Antibody Fv variants against a Nitrobacteraceae helix-turn-helix transcriptional regulator

Target sequence: MATDKIPSARMIRAARGLLNMDQAKLGELVGVARRTIIRLEADETEPTNPRRIEVVEAIRDKLQEEHGVRFVYADTTTGEGVVMKRGR

Starting Fv, numbered sequentially along each chain: VH: QVQLVQSGAEVKKPGSSVKVSCKASGGTFSSWTISWVRQAPGQGLEYLGYISPFRGTARYNQKFKGRVTITADKSTSTAYMELSSLRSEDTAVYYCARKDYKDYGKLDIAYWGQGTMVTVSS VL: DVVMTQSPLSLPVTLGQPASISCRSSQSLDDEDGDSWLYWFQQRPGQSPRRLIYKASNRASGVPDRFSGSGSGTDFTLKISRVEAEDVGVYYCMQAYGFPATFGQGTKLEIK

Computed backbone of the complex, before any changes:
Amino acid sequence: MATDKIPSARMIRAARGLLNMDQAKLGELVGVARRTIIRLEADETEPTNPRRIEVVEAIRDKLQEEHGVRFVYADTTTGEGVVMKRGR
Amino acid sequence: QVQLVQSGAEVKKPGSSVKVSCKASGGTFSSWTISWVRQAPGQGLEYLGYISPFRGTARYNQKFKGRVTITADKSTSTAYMELSSLRSEDTAVYYCARKDYKDYGKLDIAYWGQGTMVTVSS
Amino acid sequence: DVVMTQSPLSLPVTLGQPASISCRSSQSLDDEDGDSWLYWFQQRPGQSPRRLIYKASNRASGVPDRFSGSGSGTDFTLKISRVEAEDVGVYYCMQAYGFPATFGQGTKLEIK
């Protein structure tokens, strides 16, 4: 089902841009080193490593629940993107 | 400070069902995974499964698949575990447990509820 | 499922003396980033479990520094440098590497 999608590297970079948040702060929010964020944002391929998937899922959930982010996934008519909740 | 407060003890007959609640306070409920673990009297710990409340997705230990249902209600910050087709060997203290909000691992356990005794007897 | 084996299962200790508990897993708990997904919990009589150590060697907040964890791969150790009366209880290791999480059998620590 569509509910388990994880954001791509560029979607994560875009979310940080909207939040004016650097990689070190994002790492702090989910309990990983800055270098882990650097690596996952540089790799455009979809992760297959379960630990890496868990980090990306934690990023998605933290930013959506606590920072007003909504990730928008590509479909047949629209590419992927990131928006802020209204009033943000 | 994170707190997990569970519903009270229950006495059940074989073949019935039990639903244990776990109300979380302190921090953001929907960002944290809630795990369920049980402990039979005088025995060790056994993992049942978890739920990710924001996503509403649950994962179950295969040993209990078909009998365990784990759900969450974000509006009340409460997770639930329901065990059906109860047998005497299901007599145990049932714990909810929560990962550290600053950790990414779904199987991490940092905080434990007080436990709910479920007794299954005829 | 990953099998976790603790030894000893019973550990009588004299107050003020060190204690050591071993935990062995049926497969490596190490990930590619060098984390070992091994946890230690203490359960005092009549109480819920309490986290002592996360990821093999990290002491949880509020845990006295006489508790330490070590090890990697499949072989892990919890040490108490000087046992106090409040340390009586059952100690469990748990792996959080792969689903489902699994626990060791427990080690009952008692004062001689």

Every structure and binding effect described here came from computation, not experiment.

1. The first variant was heavy-chain D103->S + G105->R, in CDR-H3, where the old residues only grazed target V30 and E54, respectively. As for binding, it was predicted to be far tighter, and this became the current lead. R105 packed against target E54 and formed a salt bridge with it, while S103 stayed peripheral. The charge pair plausibly helped, though the substitutions were not separated.

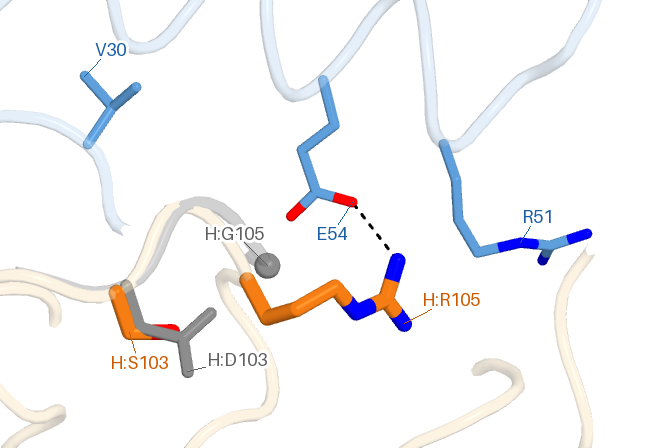
Heavy-chain D103->S + G105->R, with old side chains gray, new ones orange, and target V30, R51 and E54 blue. Throughout, dashed lines are the polar contacts of just the one model drawn; the text goes by what most predictions agree on, which may be fewer bonds.

2. Heavy-chain Y104->T + R105->Q replaced that arginine and a tyrosine that lay against target V32, E54 and V55 and shared a backbone hydrogen bond with V30. My read of the prediction was a large affinity loss. No reliable pose emerged, perhaps because ring packing and positive charge went together.

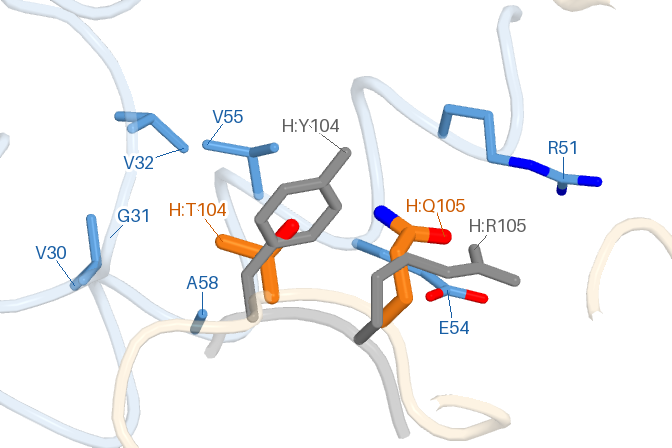
Heavy-chain Y104->T + R105->Q with target V30, V32, E54 and V55.

3. Heavy-chain R105->Y + K106->R changed the salt-bridge partners of target E54 and E57. With both applied, predicted binding fell sharply. The Fv could not be placed with confidence, so keeping a positive charge at 106 was apparently not enough.

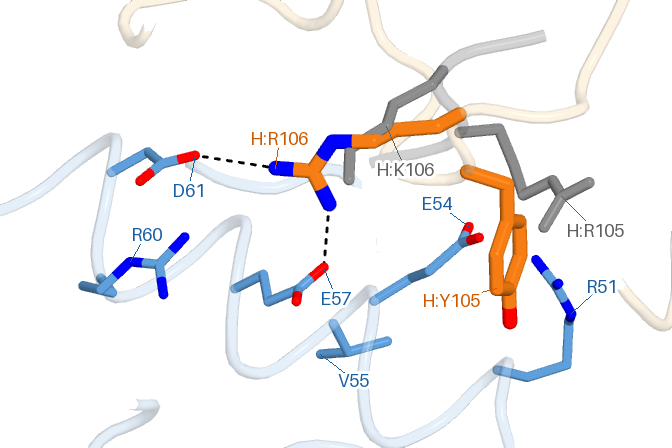
Heavy-chain R105->Y + K106->R with target E54 and E57.

4. Heavy-chain S30->N + S103->I altered serines that brushed target E65 (from CDR-H1) and V30, respectively. Under this pair, the modelled interface weakened. N30 packed against target E65, but heavy-chain K102 and Y104 lost their backbone hydrogen bonds to target G31 and V30. The branched isoleucine may have disturbed the loop.

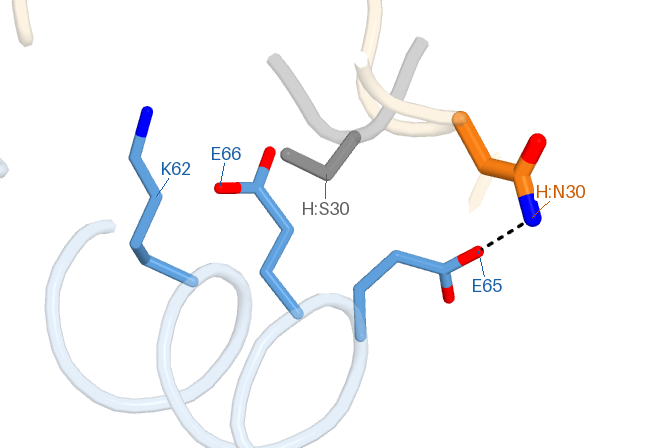
Heavy-chain S30->N with target K62, E65 and E66.

5. Heavy-chain Y104->R + light-chain D31->Y replaced the ring beside the target valines and a CDR-L1 aspartate resting on target R51. Checked in silico, it looked like a major downgrade. There was no dependable pose to inspect, although arginine seemed a poor match for a valine patch.

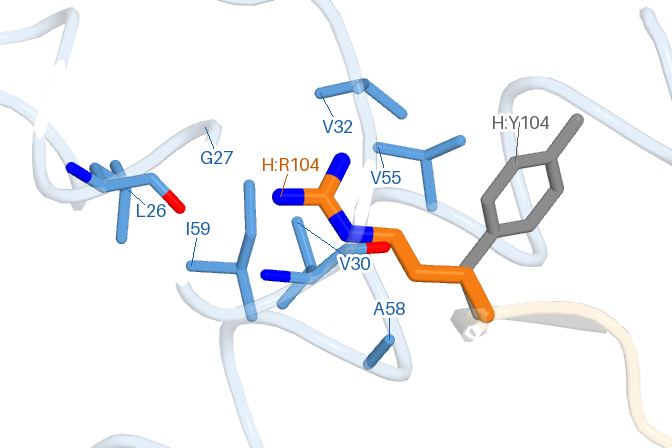
Heavy-chain Y104->R, overlaid on the earlier design's pose, with target V30, V32 and V55.

6. Heavy-chain S30->F + S103->D revisited the serines skimming target E65 and V30. Regarding this pair, the prediction was looser binding. F30 leaned on target E65, and D103 remained marginal. The contacts did not explain the drop.

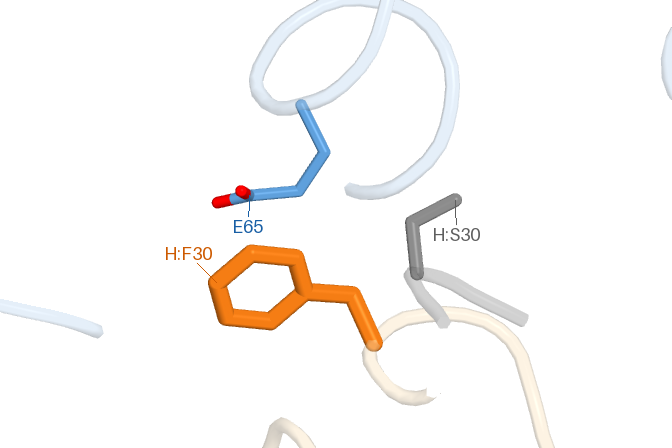
Heavy-chain S30->F with target E65, the old binder overlaid on the new pose.

7. Heavy-chain Y104->H + R105->K changed the residues facing the target valines and E54. I read the computed result as probably no real difference, and the current lead stayed. H104 kept the backbone bond to target V30 and packed against V30, V32 and V55, while K105 bridged to target E54. Another ring and another cation apparently did the same jobs.

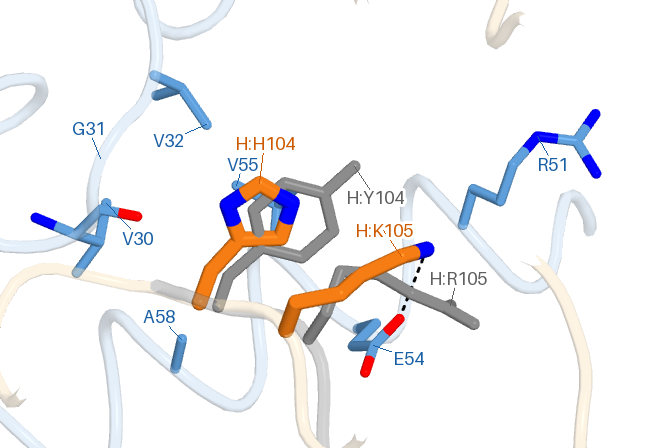
Heavy-chain Y104->H + R105->K with target V30, V32, E54 and V55.

8. Heavy-chain R105->S + K106->P replaced the cations paired with target E54 and E57; the K106 backbone also bonded to E54. Once these were applied, expected binding dropped steeply. No convincing pose was found. Both charges were gone, and proline cannot donate a backbone hydrogen bond, either of which could have contributed.

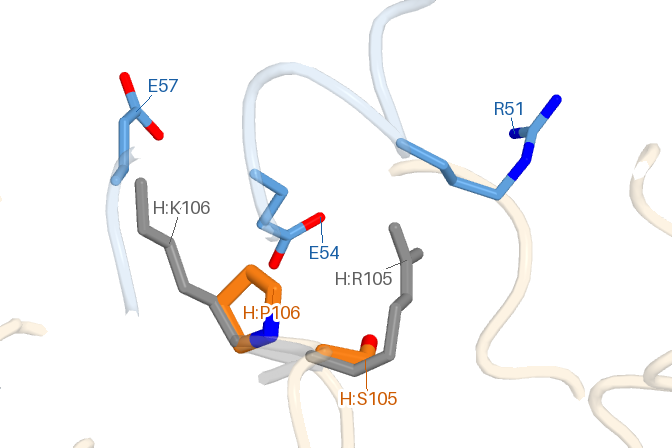
Heavy-chain R105->S + K106->P, overlaid on the earlier design's pose, with target R51, E54 and E57.

9. Heavy-chain Y104->T + R105->Y again changed the contacts with the target valines and E54. Under these substitutions, the predicted interface became much weaker. The complex had no trustworthy pose, suggesting that a ring at 105 could not replace a ring at 104 followed by a cation.

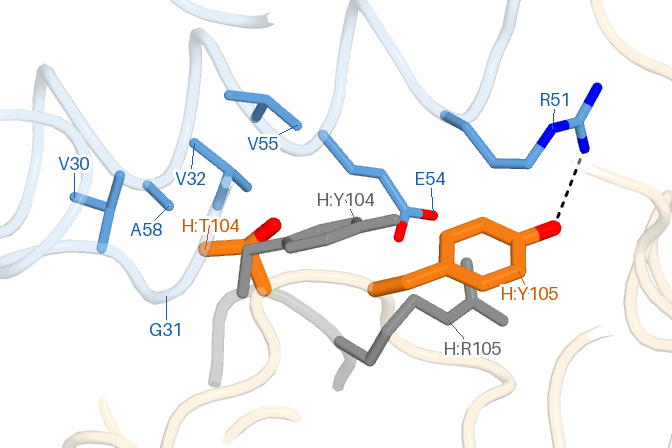
Heavy-chain Y104->T + R105->Y with target V30, V32, E54 and V55.

10. Heavy-chain S30->G + R105->E replaced a glancing contact with target E65 and the partner of target E54. The computational check showed a large downgrade. G30 made a backbone hydrogen bond to target E65. E105 bridged to target R51 but sat close to E54, so repulsion between the acids was a likely cost.

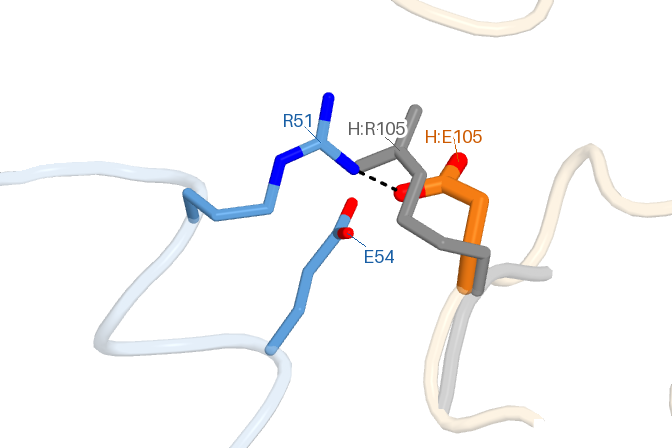
Heavy-chain R105->E with target R51 and E54.

11. Light-chain E32->D shortened a CDR-L1 residue that hydrogen-bonded to target N49 and bridged to R52. On binding, it was predicted to roughly match the current lead, which was kept. D32 only skimmed the target, and light-chain D33 also lost its bridge to target R52, so those links appeared dispensable.

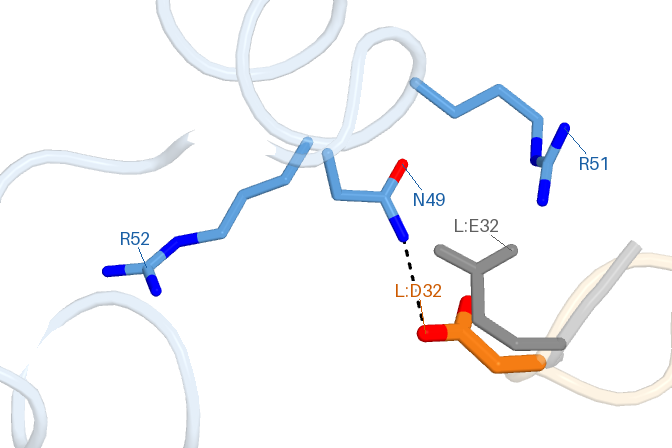
Light-chain E32->D with target N49, R51 and R52.

12. Heavy-chain Y101->D changed a CDR-H3 residue with a backbone hydrogen bond to target K62. My reading of the model was a probable affinity gain, and this became the current lead. The backbone bond persisted, and heavy-chain T28 gained a hydrogen bond to target E66. An acid may have suited the nearby lysine, though no salt bridge appeared.

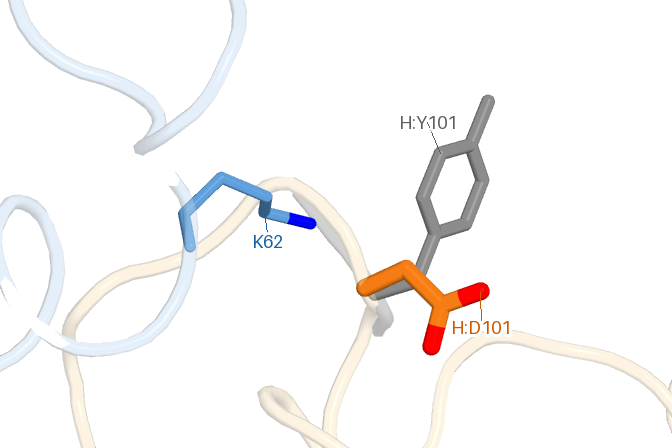
Heavy-chain Y101->D with target K62.

13. Next came heavy-chain S30->D + R55->Y. S30 by then touched target D61, E65 and E66, while R55, in CDR-H2, bridged to target D61 and contacted A2 and T3. With the pair applied, computed binding went far down. Y55 hydrogen-bonded to target R60 and D61, but D30 held no stable contact. Adding an acid and removing a cation probably suited this acidic stretch poorly.

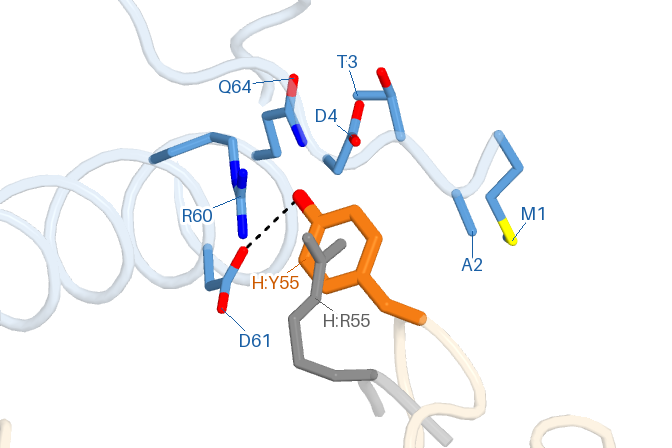
Heavy-chain R55->Y with target A2, T3, R60 and D61.

14. Heavy-chain K106->S + light-chain E32->D changed a lysine then bridging target E54 and E57 and a glutamate engaging target N49 and R51. Under this pair, the modelled interface grew weaker. S106 hydrogen-bonded to target E54, and D32 made only faint contact. Since E32->D alone had been neutral on the previous lead, the lysine's lost bridges were the likelier cause.

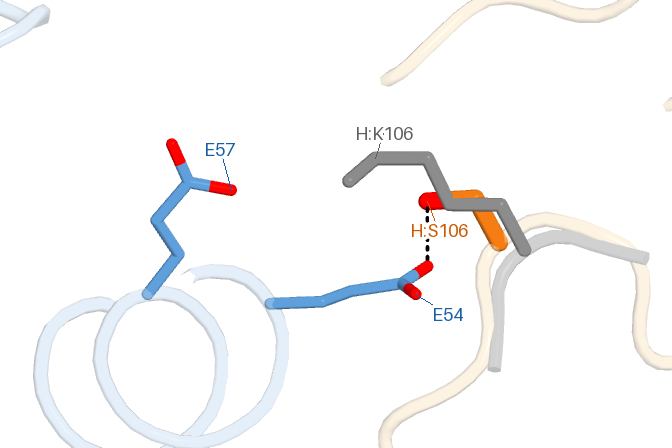
Heavy-chain K106->S with target E54 and E57.

15. Light-chain D31->Y + E32->H replaced two acids contacting target R51. In silico, this looked like a severe downgrade. Y31 still lay against target R51, but H32 disengaged, the pose shifted, and light-chain D33 lost its bridge to target R39. The loop probably needed more negative charge opposite these arginines.

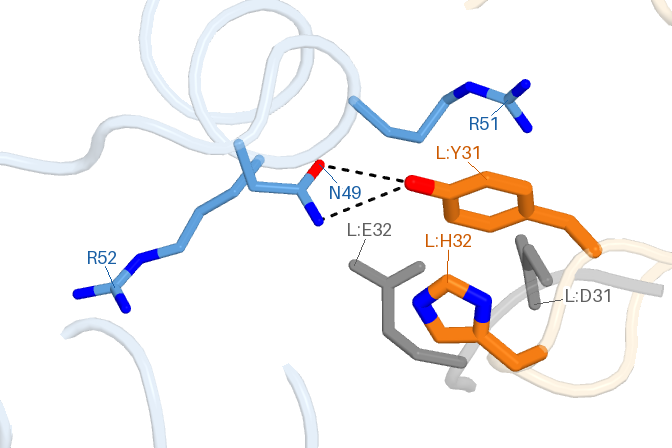
Light-chain D31->Y + E32->H with target N49, R51 and R52.

16. Heavy-chain F54->Y added a hydroxyl to a CDR-H2 ring packed against target D61 and E65. For this variant, predicted binding was about level with the current lead, which stayed. Y54 kept that packing, reached target A2 and hydrogen-bonded to Q64. Reshuffled contacts at heavy-chain S30 and S31 may have offset the additions.

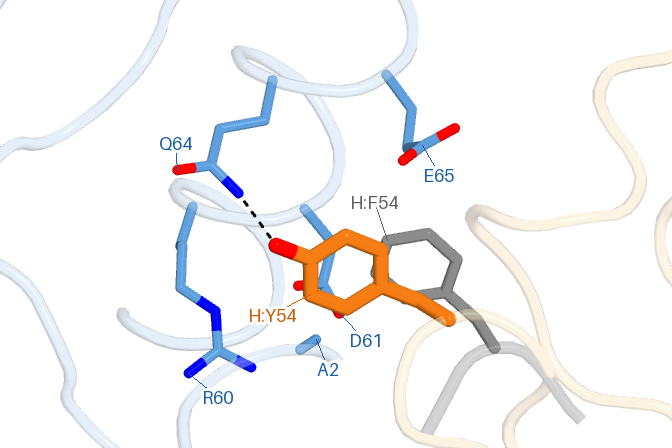
Heavy-chain F54->Y with target A2, D61, Q64 and E65.

17. Heavy-chain F54->L + L107->W changed the same ring and a CDR-H3 leucine with no consistent target contact. I read the prediction as a probable affinity gain, making this the current lead. L54 preserved the packing, and W107 only grazed target E54. Heavy-chain Y104 gained a hydrogen bond, and light-chain D33 a salt bridge, to target R51. The benefit may have been indirect, and neither substitution could be credited alone.

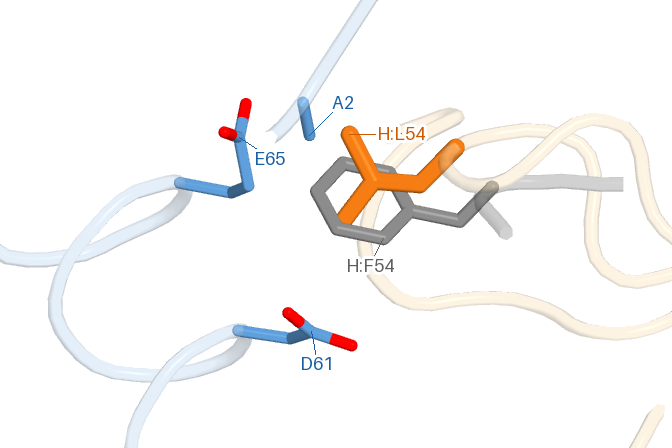
Heavy-chain F54->L with target A2, D61 and E65.

The best design overall carried heavy-chain F54->L + Y101->D + D103->S + G105->R + L107->W and was predicted to bind far better than the start, with a confidently modelled interface.

Final sequence: VH: QVQLVQSGAEVKKPGSSVKVSCKASGGTFSSWTISWVRQAPGQGLEYLGYISPLRGTARYNQKFKGRVTITADKSTSTAYMELSSLRSEDTAVYYCARKDDKSYRKWDIAYWGQGTMVTVSS VL: DVVMTQSPLSLPVTLGQPASISCRSSQSLDDEDGDSWLYWFQQRPGQSPRRLIYKASNRASGVPDRFSGSGSGTDFTLKISRVEAEDVGVYYCMQAYGFPATFGQGTKLEIK

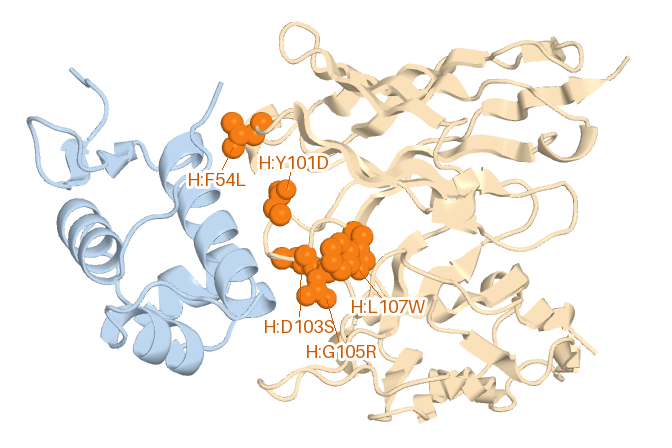
The final complex, with the target pale blue, the binder pale orange, and side chains differing from the start as orange spheres.

The predictions favored a CDR-H3 with a ring at heavy-chain 104 against target V32 and V55, followed by cations at 105 and 106 for target E54 and E57. Tyrosine with arginine and histidine with lysine served about equally at 104 and 105. They also favored aspartate over tyrosine at heavy-chain 101 and, on evidence from paired substitutions, serines at heavy-chain 30 and 103, heavy-chain R55 opposite target D61, and heavy-chain L54 together with W107. An acidic light-chain 31 to 33 suited the basic patch around target R51, with either acid tolerated at 32.

The changes to avoid, by these predictions, were acids at heavy-chain 30 or 105, loss of the ring at 104, and removal of the CDR-H3 cations or CDR-L1 acids. Most were seen only in pairs, so the firmest lesson was to match each loop's charge to the patch of target it faced.